Single-residue swaps in a minibinder against a glucose-6-phosphate dehydrogenase domain

The target is a glucose-6-phosphate dehydrogenase NAD-binding domain-containing protein from Oscillatoriales.

Target sequence: MAKTLILHGSSGDLSQRQILPALLILHKTGQLNSMKIIALAMEPWDTDTFASKMWEAMLAKNSVPKGYTESDWLDFVQEKVLYMNLNLEVSDEKQVA

Starting binder sequence: GRKLSLSEFKKRLGLEGEVVLDADNPIYIDFTKSRSRPPGYSPDDAVFLVEIEEDYYTFLWIDKNGNPRLFKIPKEDVEEALNQ

Modelled complex:
């Protein structure tokens, strides 16, 4: 039974400081199971750009969980996350990839 | 204090639309009377709505050490917290 978590404000400060680090930990500890994440925000990014921008932001804000690496983060994003610019979401029907 | 938010906690549980974790809009609600609250939880802590099921809500809470926890609160406990 797959579930989708829609994360609004995915590029914002609380996401960088708290939510994305938390989701990474939940993923690496097996607590997300089959859940997938649609990350929404206004920046005109693709998912790979979202991943790199948020890694840099978490480093700058010192919110990367202790002991976690960029490889852990990129693996998490590749497995669980689809970033969608909200303008694209408004114009199209979208589904979890 | 009582801070609530996430669109007045989805319009006092009318919950129209999809469940959306909104990283820009945490919820502050006093769950101290609920036996389902996670250990170490304080009413000053933000929670984020993750899932709505028949008998409970699931929230995300992140403790002071950065450790996340998904926890389930029975709907009656949430309603009680809103009416205080």
């Amino acid at each position: 039974m797959a579930k989708t978590l829609i994360l609004h404000g995915s590029s914002g400060d609380l996401s960088q400081r708290q939510i994305l680090p938390a989701l990474l930990i939940l993923h690496k500890t097996g607590q997300l199971n089959s859940m997938k994440i649609i990350a929404l925000a206004m920046e005109p990014w693709d998912t790979d750009t979202f991943a790199s921008k948020m890694w840099e932001a978490m480093l700058a804000k010192n919110s990367v969980p202790k002991g976690y690496t960029e490889s852990d983060w990129l693996d998490f994003v590749q497995e669980k996350v689809l970033y969608m610019n909200l303008n694209l979401e408004v114009s199209d029907e979208k589904q979890v990839a | 204090g009582r801070k609530l938010s996430l669109s007045e906690f989805k319009k006092r549980l009318g919950l129209e639309g999809e469940v959306v974790l909104d990283a820009d809009n945490p919820i502050y609600i006093d769950f101290t009377k609920s036996r389902s609250r996670p250990p170490g939880y304080s009413p000053d802590d933000a929670v984020f709505l993750v899932e709505i099921e028949e008998d409970y809500y699931t929230f995300l809470w992140i403790d002071k050490n950065g450790n996340p926890r998904l926890f389930k609160i029975p709907k009656e406990d949430v309603e009680e917290a809103l009416n205080q």

Nothing here is measured in a laboratory: the structures and the effect of each swap all come from computational prediction.

The first trial is p.Leu21Asn. Leu21, on the binder's first strand, rests against target Leu5, Leu7 and Ile19, and its backbone hydrogen-bonds to target Ile6 and His8. The swap is predicted to weaken the interaction greatly, and the starting design remains the current lead. The variant has no reliably modelled binding mode, probably because a short polar amide is a poor substitute for leucine among these hydrophobic side chains.

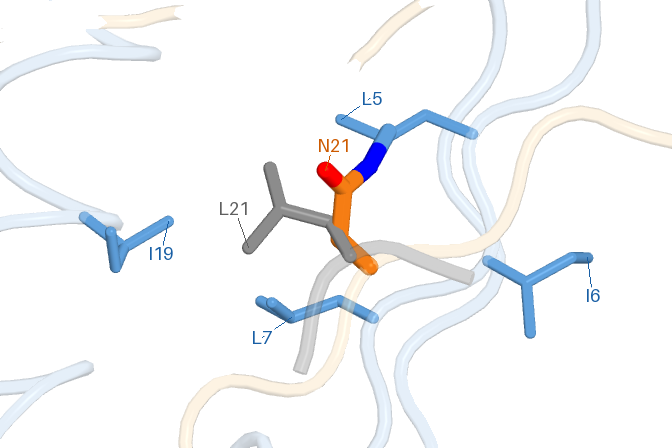
The p.Leu21Asn site with target Leu5, Ile6, Leu7 and Ile19; in close-ups the old side chain is gray, the new one orange and the target's residues blue. Only one of the repeated predictions is pictured each time, with dashes for its possible hydrogen bonds; the discussion ignores those that don't recur across predictions.

The next trial, p.Phe48Tyr, alters a ring on the binder's third strand that lies against target Ile19. In comparison to the current lead, the variant shows essentially no change in predicted affinity, and it is not kept. Tyrosine still meets Ile19, suggesting that the ring supplies the packing and the added hydroxyl is merely tolerated.

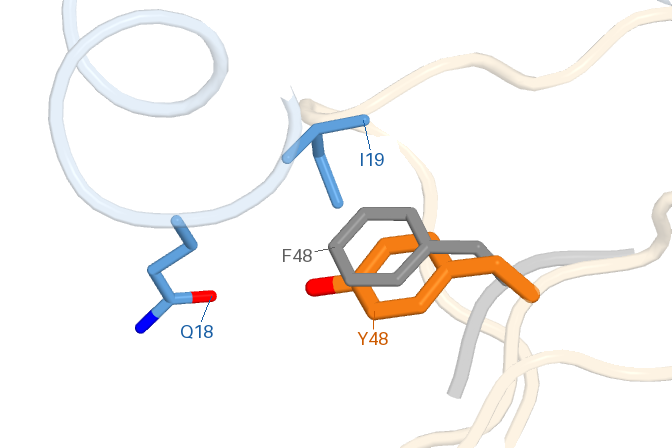
The p.Phe48Tyr site with target Gln18 and Ile19.

In p.Val20Ile, the residue replaced is a first-strand valine touching target Ile6 and His8. Predicted binding resembles that of the current lead, which stays in place. Ile20 only grazes Ile6, while binder Val19 gains a backbone hydrogen bond to that residue. Both side chains are β-branched and suit a strand, which may explain their equivalence.

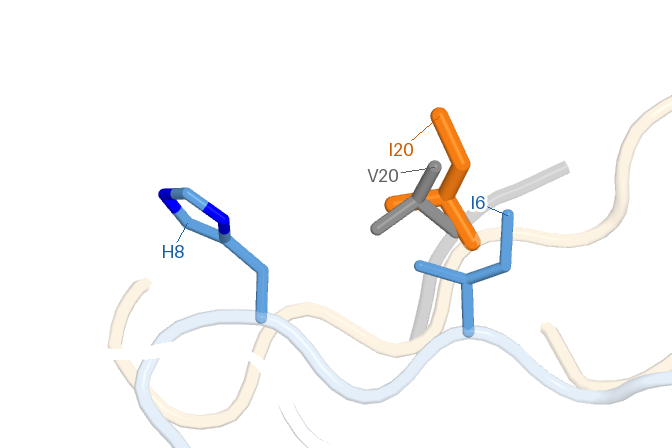
The p.Val20Ile site with target Ile6 and His8.

The swap p.Pro68Ile concerns the binder's fifth strand, where proline sits against Ala22, Ile25 and Leu26 of a target helix. In terms of predicted binding, the variant is severely impaired, and it is discarded. It cannot be placed on the target with confidence. Since isoleucine is also nonpolar, the site appears to require more than hydrophobicity.

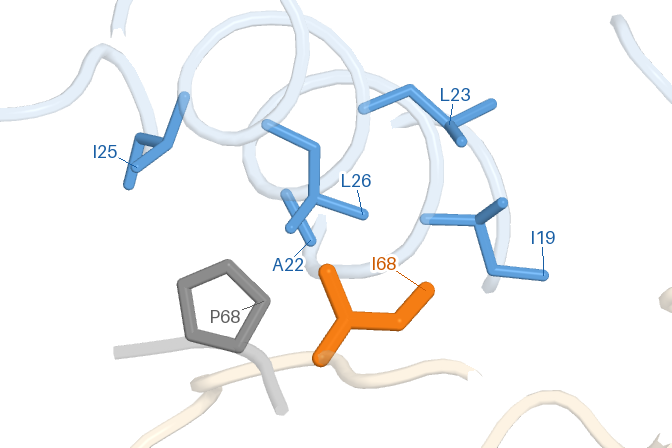
The p.Pro68Ile site with target Ile19, Ala22, Leu23, Ile25 and Leu26.

With p.Leu21Lys, a positive charge replaces the binder leucine that contacts target Leu5, Leu7 and Ile19. The modelled interaction is much weaker, and the current lead is retained. Again no dependable complex emerges. Lysine has the length that asparagine lacks, so the shared problem is probably a polar group in nonpolar surroundings.

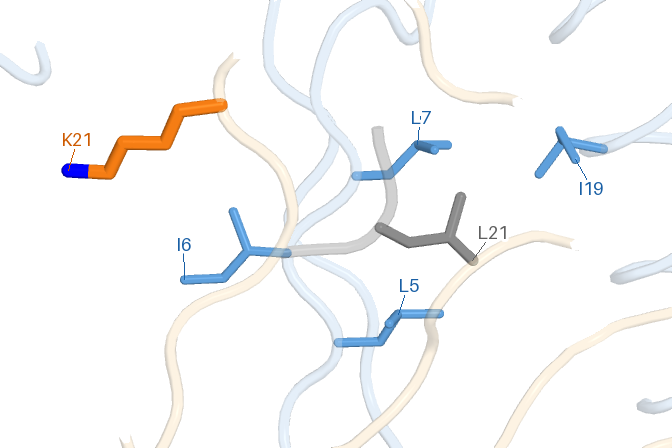
The p.Leu21Lys variant laid onto the earlier design's pose, with target Leu5, Ile6, Leu7 and Ile19.

The trial of p.Gly66Ile adds a side chain to a fifth-strand glycine that just brushes target Ile25. Relative to the current lead, predicted affinity is about the same, and the swap is dropped. Ile66 reaches target Pro21, but this contact probably lies too near the rim of the interface to contribute much.

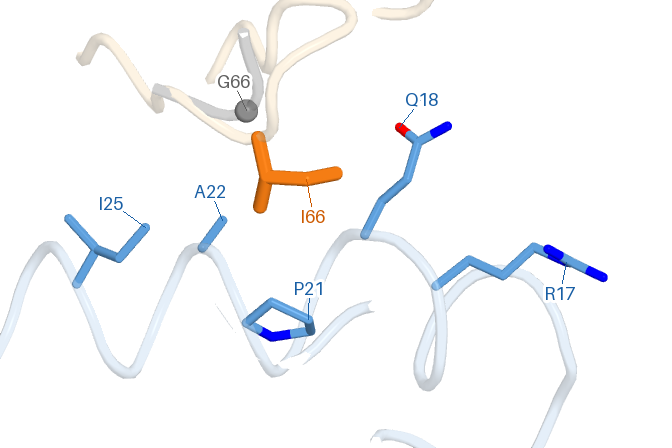
The p.Gly66Ile site with target Arg17, Gln18, Pro21, Ala22 and Ile25.

In p.Pro68Val, valine replaces the binder proline that faces target Ala22, Ile25 and Leu26. Predicted binding trails far behind that of the current lead, and the variant is set aside. Its position on the target is uncertain. Valine is close to proline in size, so excess bulk seems unlikely to explain both this result and that of isoleucine.

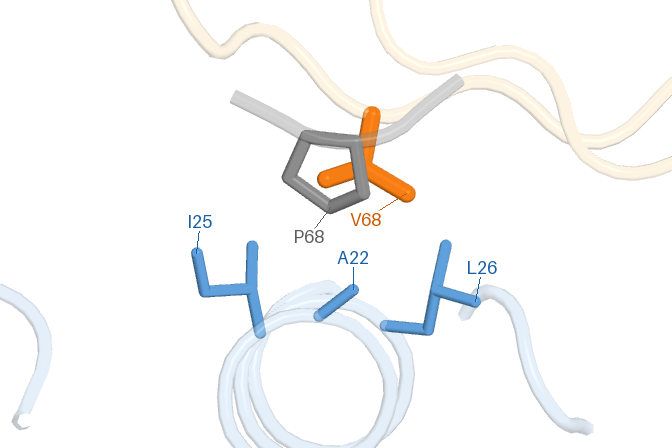
The p.Pro68Val site with target Ala22, Ile25 and Leu26.

The swap p.Asp24Glu lengthens an acidic residue in a binder loop, where aspartate lightly touches target His8 and Gly9. Predicted binding is improved, and the variant becomes the current lead. Glu24 now packs against Gly9, plausibly because the extra methylene extends its reach while preserving the charge. Elsewhere, binder Phe9 meets target Leu40, binder Leu15 meets target Ile6, and binder Val19 forms a backbone hydrogen bond to Ile6. The gain may therefore reflect a wider adjustment of the interface.

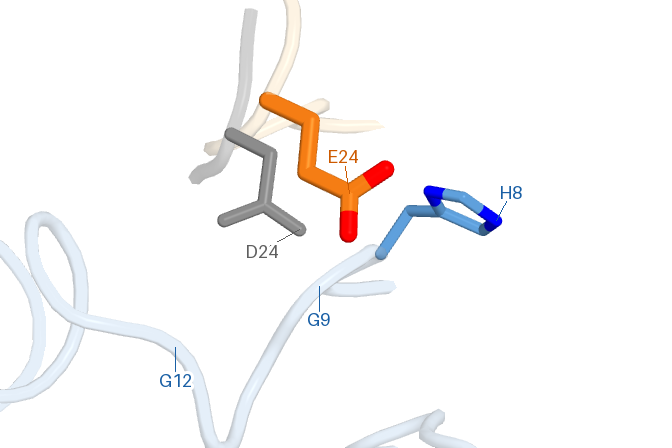
The p.Asp24Glu site with target His8, Gly9 and Gly12.

Next, p.Leu70Glu replaces a fifth-strand leucine that leans on target Leu26. The swap is predicted to weaken the interaction sharply and is not carried forward. Glu70 makes no persistent contact with the target, and binder Val50 loses its contact with target Met35. A carboxylate presumably favors water over the hydrophobic surface that leucine covers.

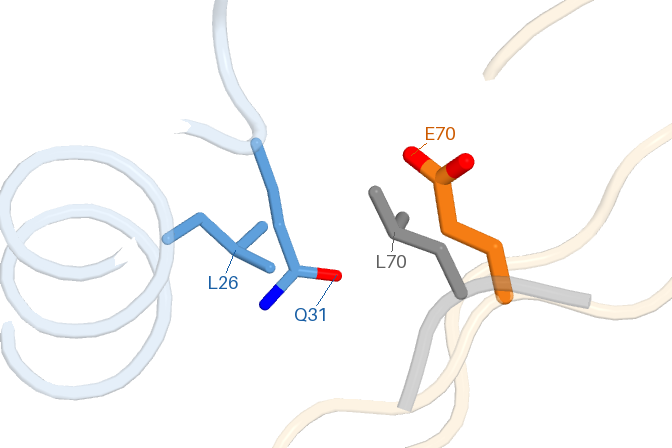
The p.Leu70Glu site with target Leu26 and Gln31.

The trial of p.Glu18Gln removes the charge from a binder loop residue in marginal contact with target Thr4 and Ile6. Compared with the current lead, the variant shows a loss of predicted affinity, so Glu18 stays. Gln18 of the binder packs against target Ile6 and binder Glu53 gains a salt bridge to target Lys3, but binder Asp22 loses its hydrogen bond to target His8. That loss may outweigh the gains, although the contacts do not show how the swap causes it.

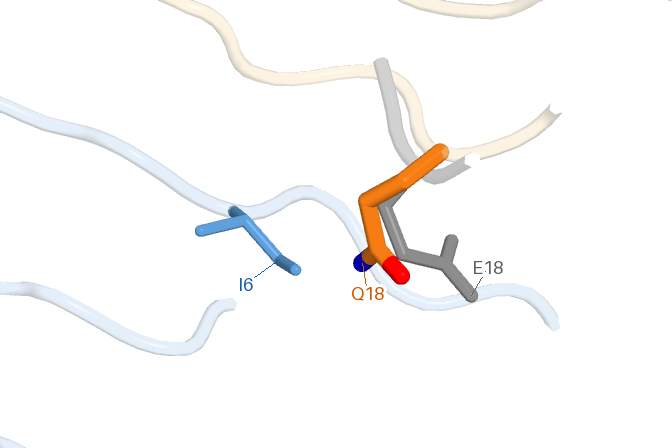
The p.Glu18Gln site with target Ile6, the old binder laid onto the new pose.

In p.Ala23Phe, a large ring replaces the binder loop alanine whose backbone hydrogen-bonds to target His8. Predicted binding falls far short of the current lead's, and the swap is rejected. Phe23 contacts target Leu7 and Ile19, but the hydrogen bonds from binder positions 21, 22 and 23 to His8 disappear, as does the packing of binder Leu21 on Ile19. The ring seems to intrude on Leu21's space and pry the paired backbones apart.

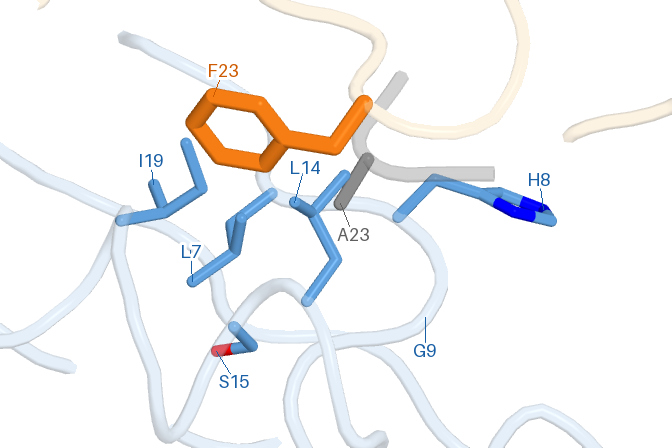
The p.Ala23Phe site with target Leu7, His8, Gly9, Leu14, Ser15 and Ile19.

The swap p.Arg2Met lies near the binder's N-terminus, where arginine grazes target Leu88 and Glu89. Predicted binding is effectively unchanged, and the current lead stands. Met2 has no lasting contact with the target, which suggests that the arginine's fleeting contacts contribute little.

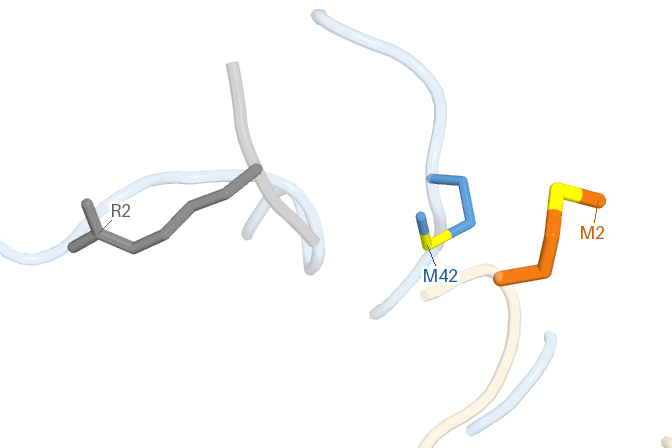
The p.Arg2Met site with target Met42, the old binder laid onto the new pose.

With p.Val20Leu, leucine replaces the binder valine that, in the current lead, contacts target Ile6. The modelled interaction weakens, and valine is kept. Leu20 touches both Ile6 and His8, and the salt bridge from binder Glu53 to target Lys3 appears. However, binder Asp22 no longer hydrogen-bonds to His8, and binder Val50 parts from target Met35. Leucine lacks the β-branching of valine and isoleucine and may hold the strand less well.

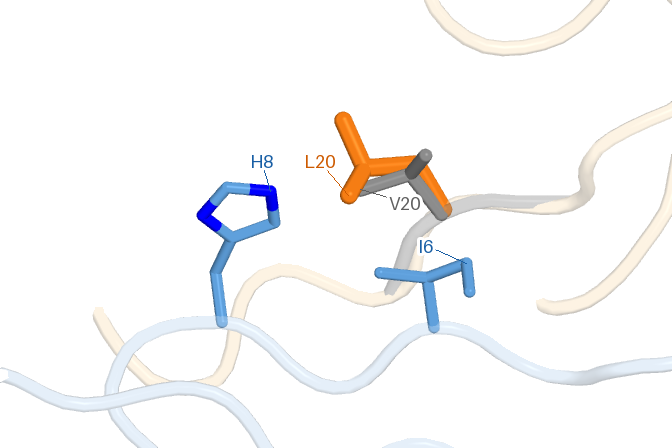
The p.Val20Leu site with target Ile6 and His8.

The trial of p.Gly14Ile changes a binder loop glycine that has no regular contact with the target. Against the current lead, the variant shows a large gain in predicted affinity, and it takes over as the current lead, retaining Glu24. Ile14 does not engage the target either. Instead, binder Val50 shifts from target Met35 to Leu5, binder Ile52 gains a backbone hydrogen bond to target Lys3, and the contacts of binder Phe9 and Leu15 with target Leu40 and Ile6 vanish. The effect appears indirect: isoleucine may restrict the loop and reseat the binder, though the contacts alone do not establish this.

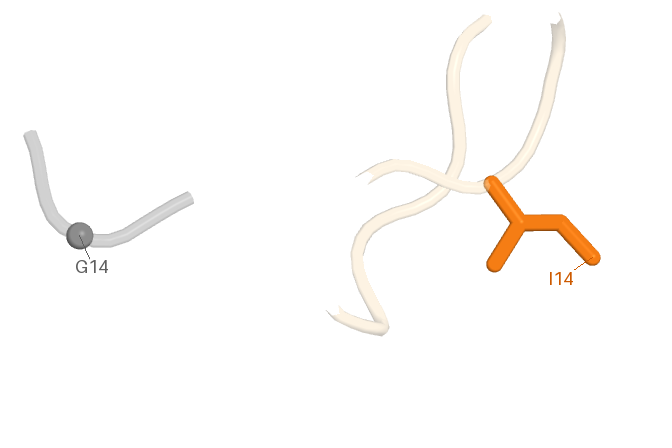
The p.Gly14Ile site, with the old binder laid onto the new pose and no target residue close enough to be drawn.

In p.Leu21Met, methionine replaces the binder leucine lying against target Leu5, Leu7 and Ile19. Predicted binding is similar to that of the current lead, and leucine is retained. Met21 preserves this packing and the backbone hydrogen bonds to target Ile6 and His8, although binder Val50 returns from target Leu5 to Met35 and binder Ile52 loses its bond to target Lys3. Together with asparagine and lysine, this suggests that position 21 needs a nonpolar side chain of about leucine's size, with some latitude in shape.

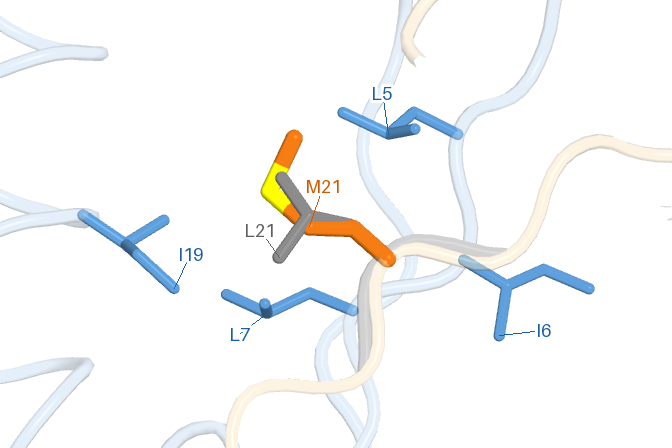
The p.Leu21Met site with target Leu5, Ile6, Leu7 and Ile19.

The swap p.Phe48Met removes the binder ring that now contacts both Leu14 and Ile19 of the target. Predicted binding is heavily impaired, and the variant is dropped. Met48 keeps Ile19 but loses Leu14, probably because a slender, flexible chain cannot cover the surface that a broad ring does.

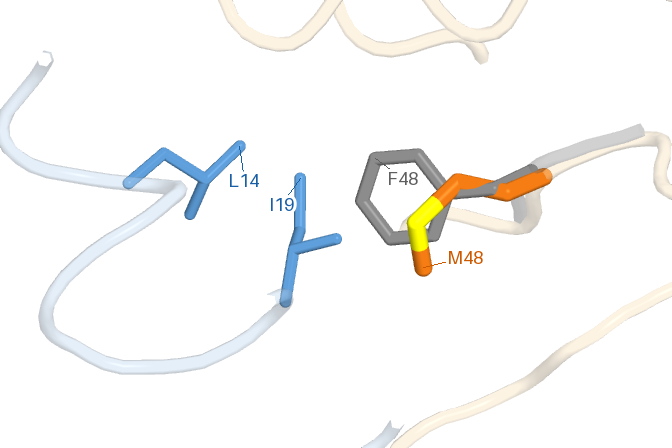
The p.Phe48Met site with target Leu14 and Ile19.

The swap p.Phe48Tyr is then tried in the background of Ile14 and Glu24, where binder Phe48 spans target Leu14 and Ile19. It is predicted to leave the interaction much as it is, and it is not adopted. Tyr48 keeps both contacts, supporting the inference that an aromatic ring is what this position requires.

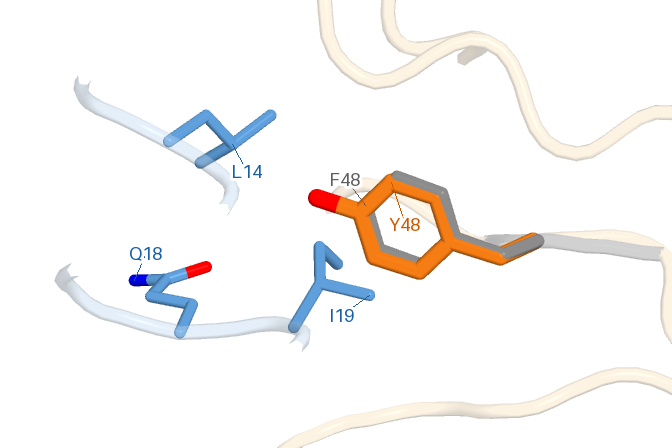
The p.Phe48Tyr site with target Leu14, Gln18 and Ile19.

In p.Pro68Ala, a small side chain replaces the binder proline set against target Ala22, Ile25 and Leu26. Compared with the current lead, the variant shows a large loss of predicted affinity, and proline stays. No trustworthy arrangement of the complex is found. Larger, similar-sized and smaller replacements all fare badly, so proline's ring shape or its constraint on the backbone is probably what matters.

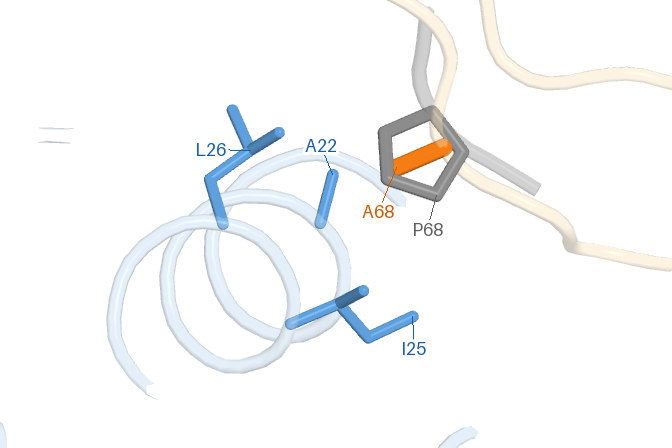
The p.Pro68Ala site with target Ala22, Ile25 and Leu26.

The best design overall is p.Gly14Ile + p.Asp24Glu. It has a confidently modelled interface and is predicted to bind far better than the starting design.

Final binder sequence: GRKLSLSEFKKRLILEGEVVLDAENPIYIDFTKSRSRPPGYSPDDAVFLVEIEEDYYTFLWIDKNGNPRLFKIPKEDVEEALNQ

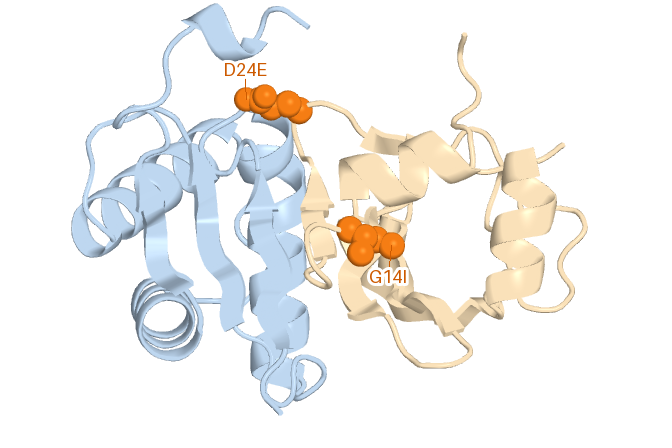
The whole final complex, with the target pale blue, the binder pale orange and the side chains that differ from the start as orange spheres.

The predictions favor a binder that pairs its backbone with the target's strand and covers the neighboring hydrophobic surface. Binder Val19, Leu21 and Ala23 hydrogen-bond through their backbones to target Ile6 and His8, with Asp22 also bonding to His8, while binder Glu51 and Ile52 engage target Lys3. Along this edge, the models prefer valine or isoleucine at binder position 20 and a small residue at 23. They call for leucine or methionine at 21 against target Leu5, Leu7 and Ile19, and an aromatic ring at 48 against target Leu14 and Ile19. Over the target helix bearing Ala22, Ile25 and Leu26, they favor proline at binder position 68 and a hydrophobic residue such as leucine at 70. In the binder's loops, isoleucine at 14, glutamate at 24 and the original glutamate at 18 are preferred, whereas the swaps tried at 2 and 66 make little difference. The changes to avoid, on these predictions, are polar or charged side chains at 21 or 70, loss of the ring at 48 or the proline at 68, and added bulk that gains packing at the expense of the hydrogen bonds to target His8.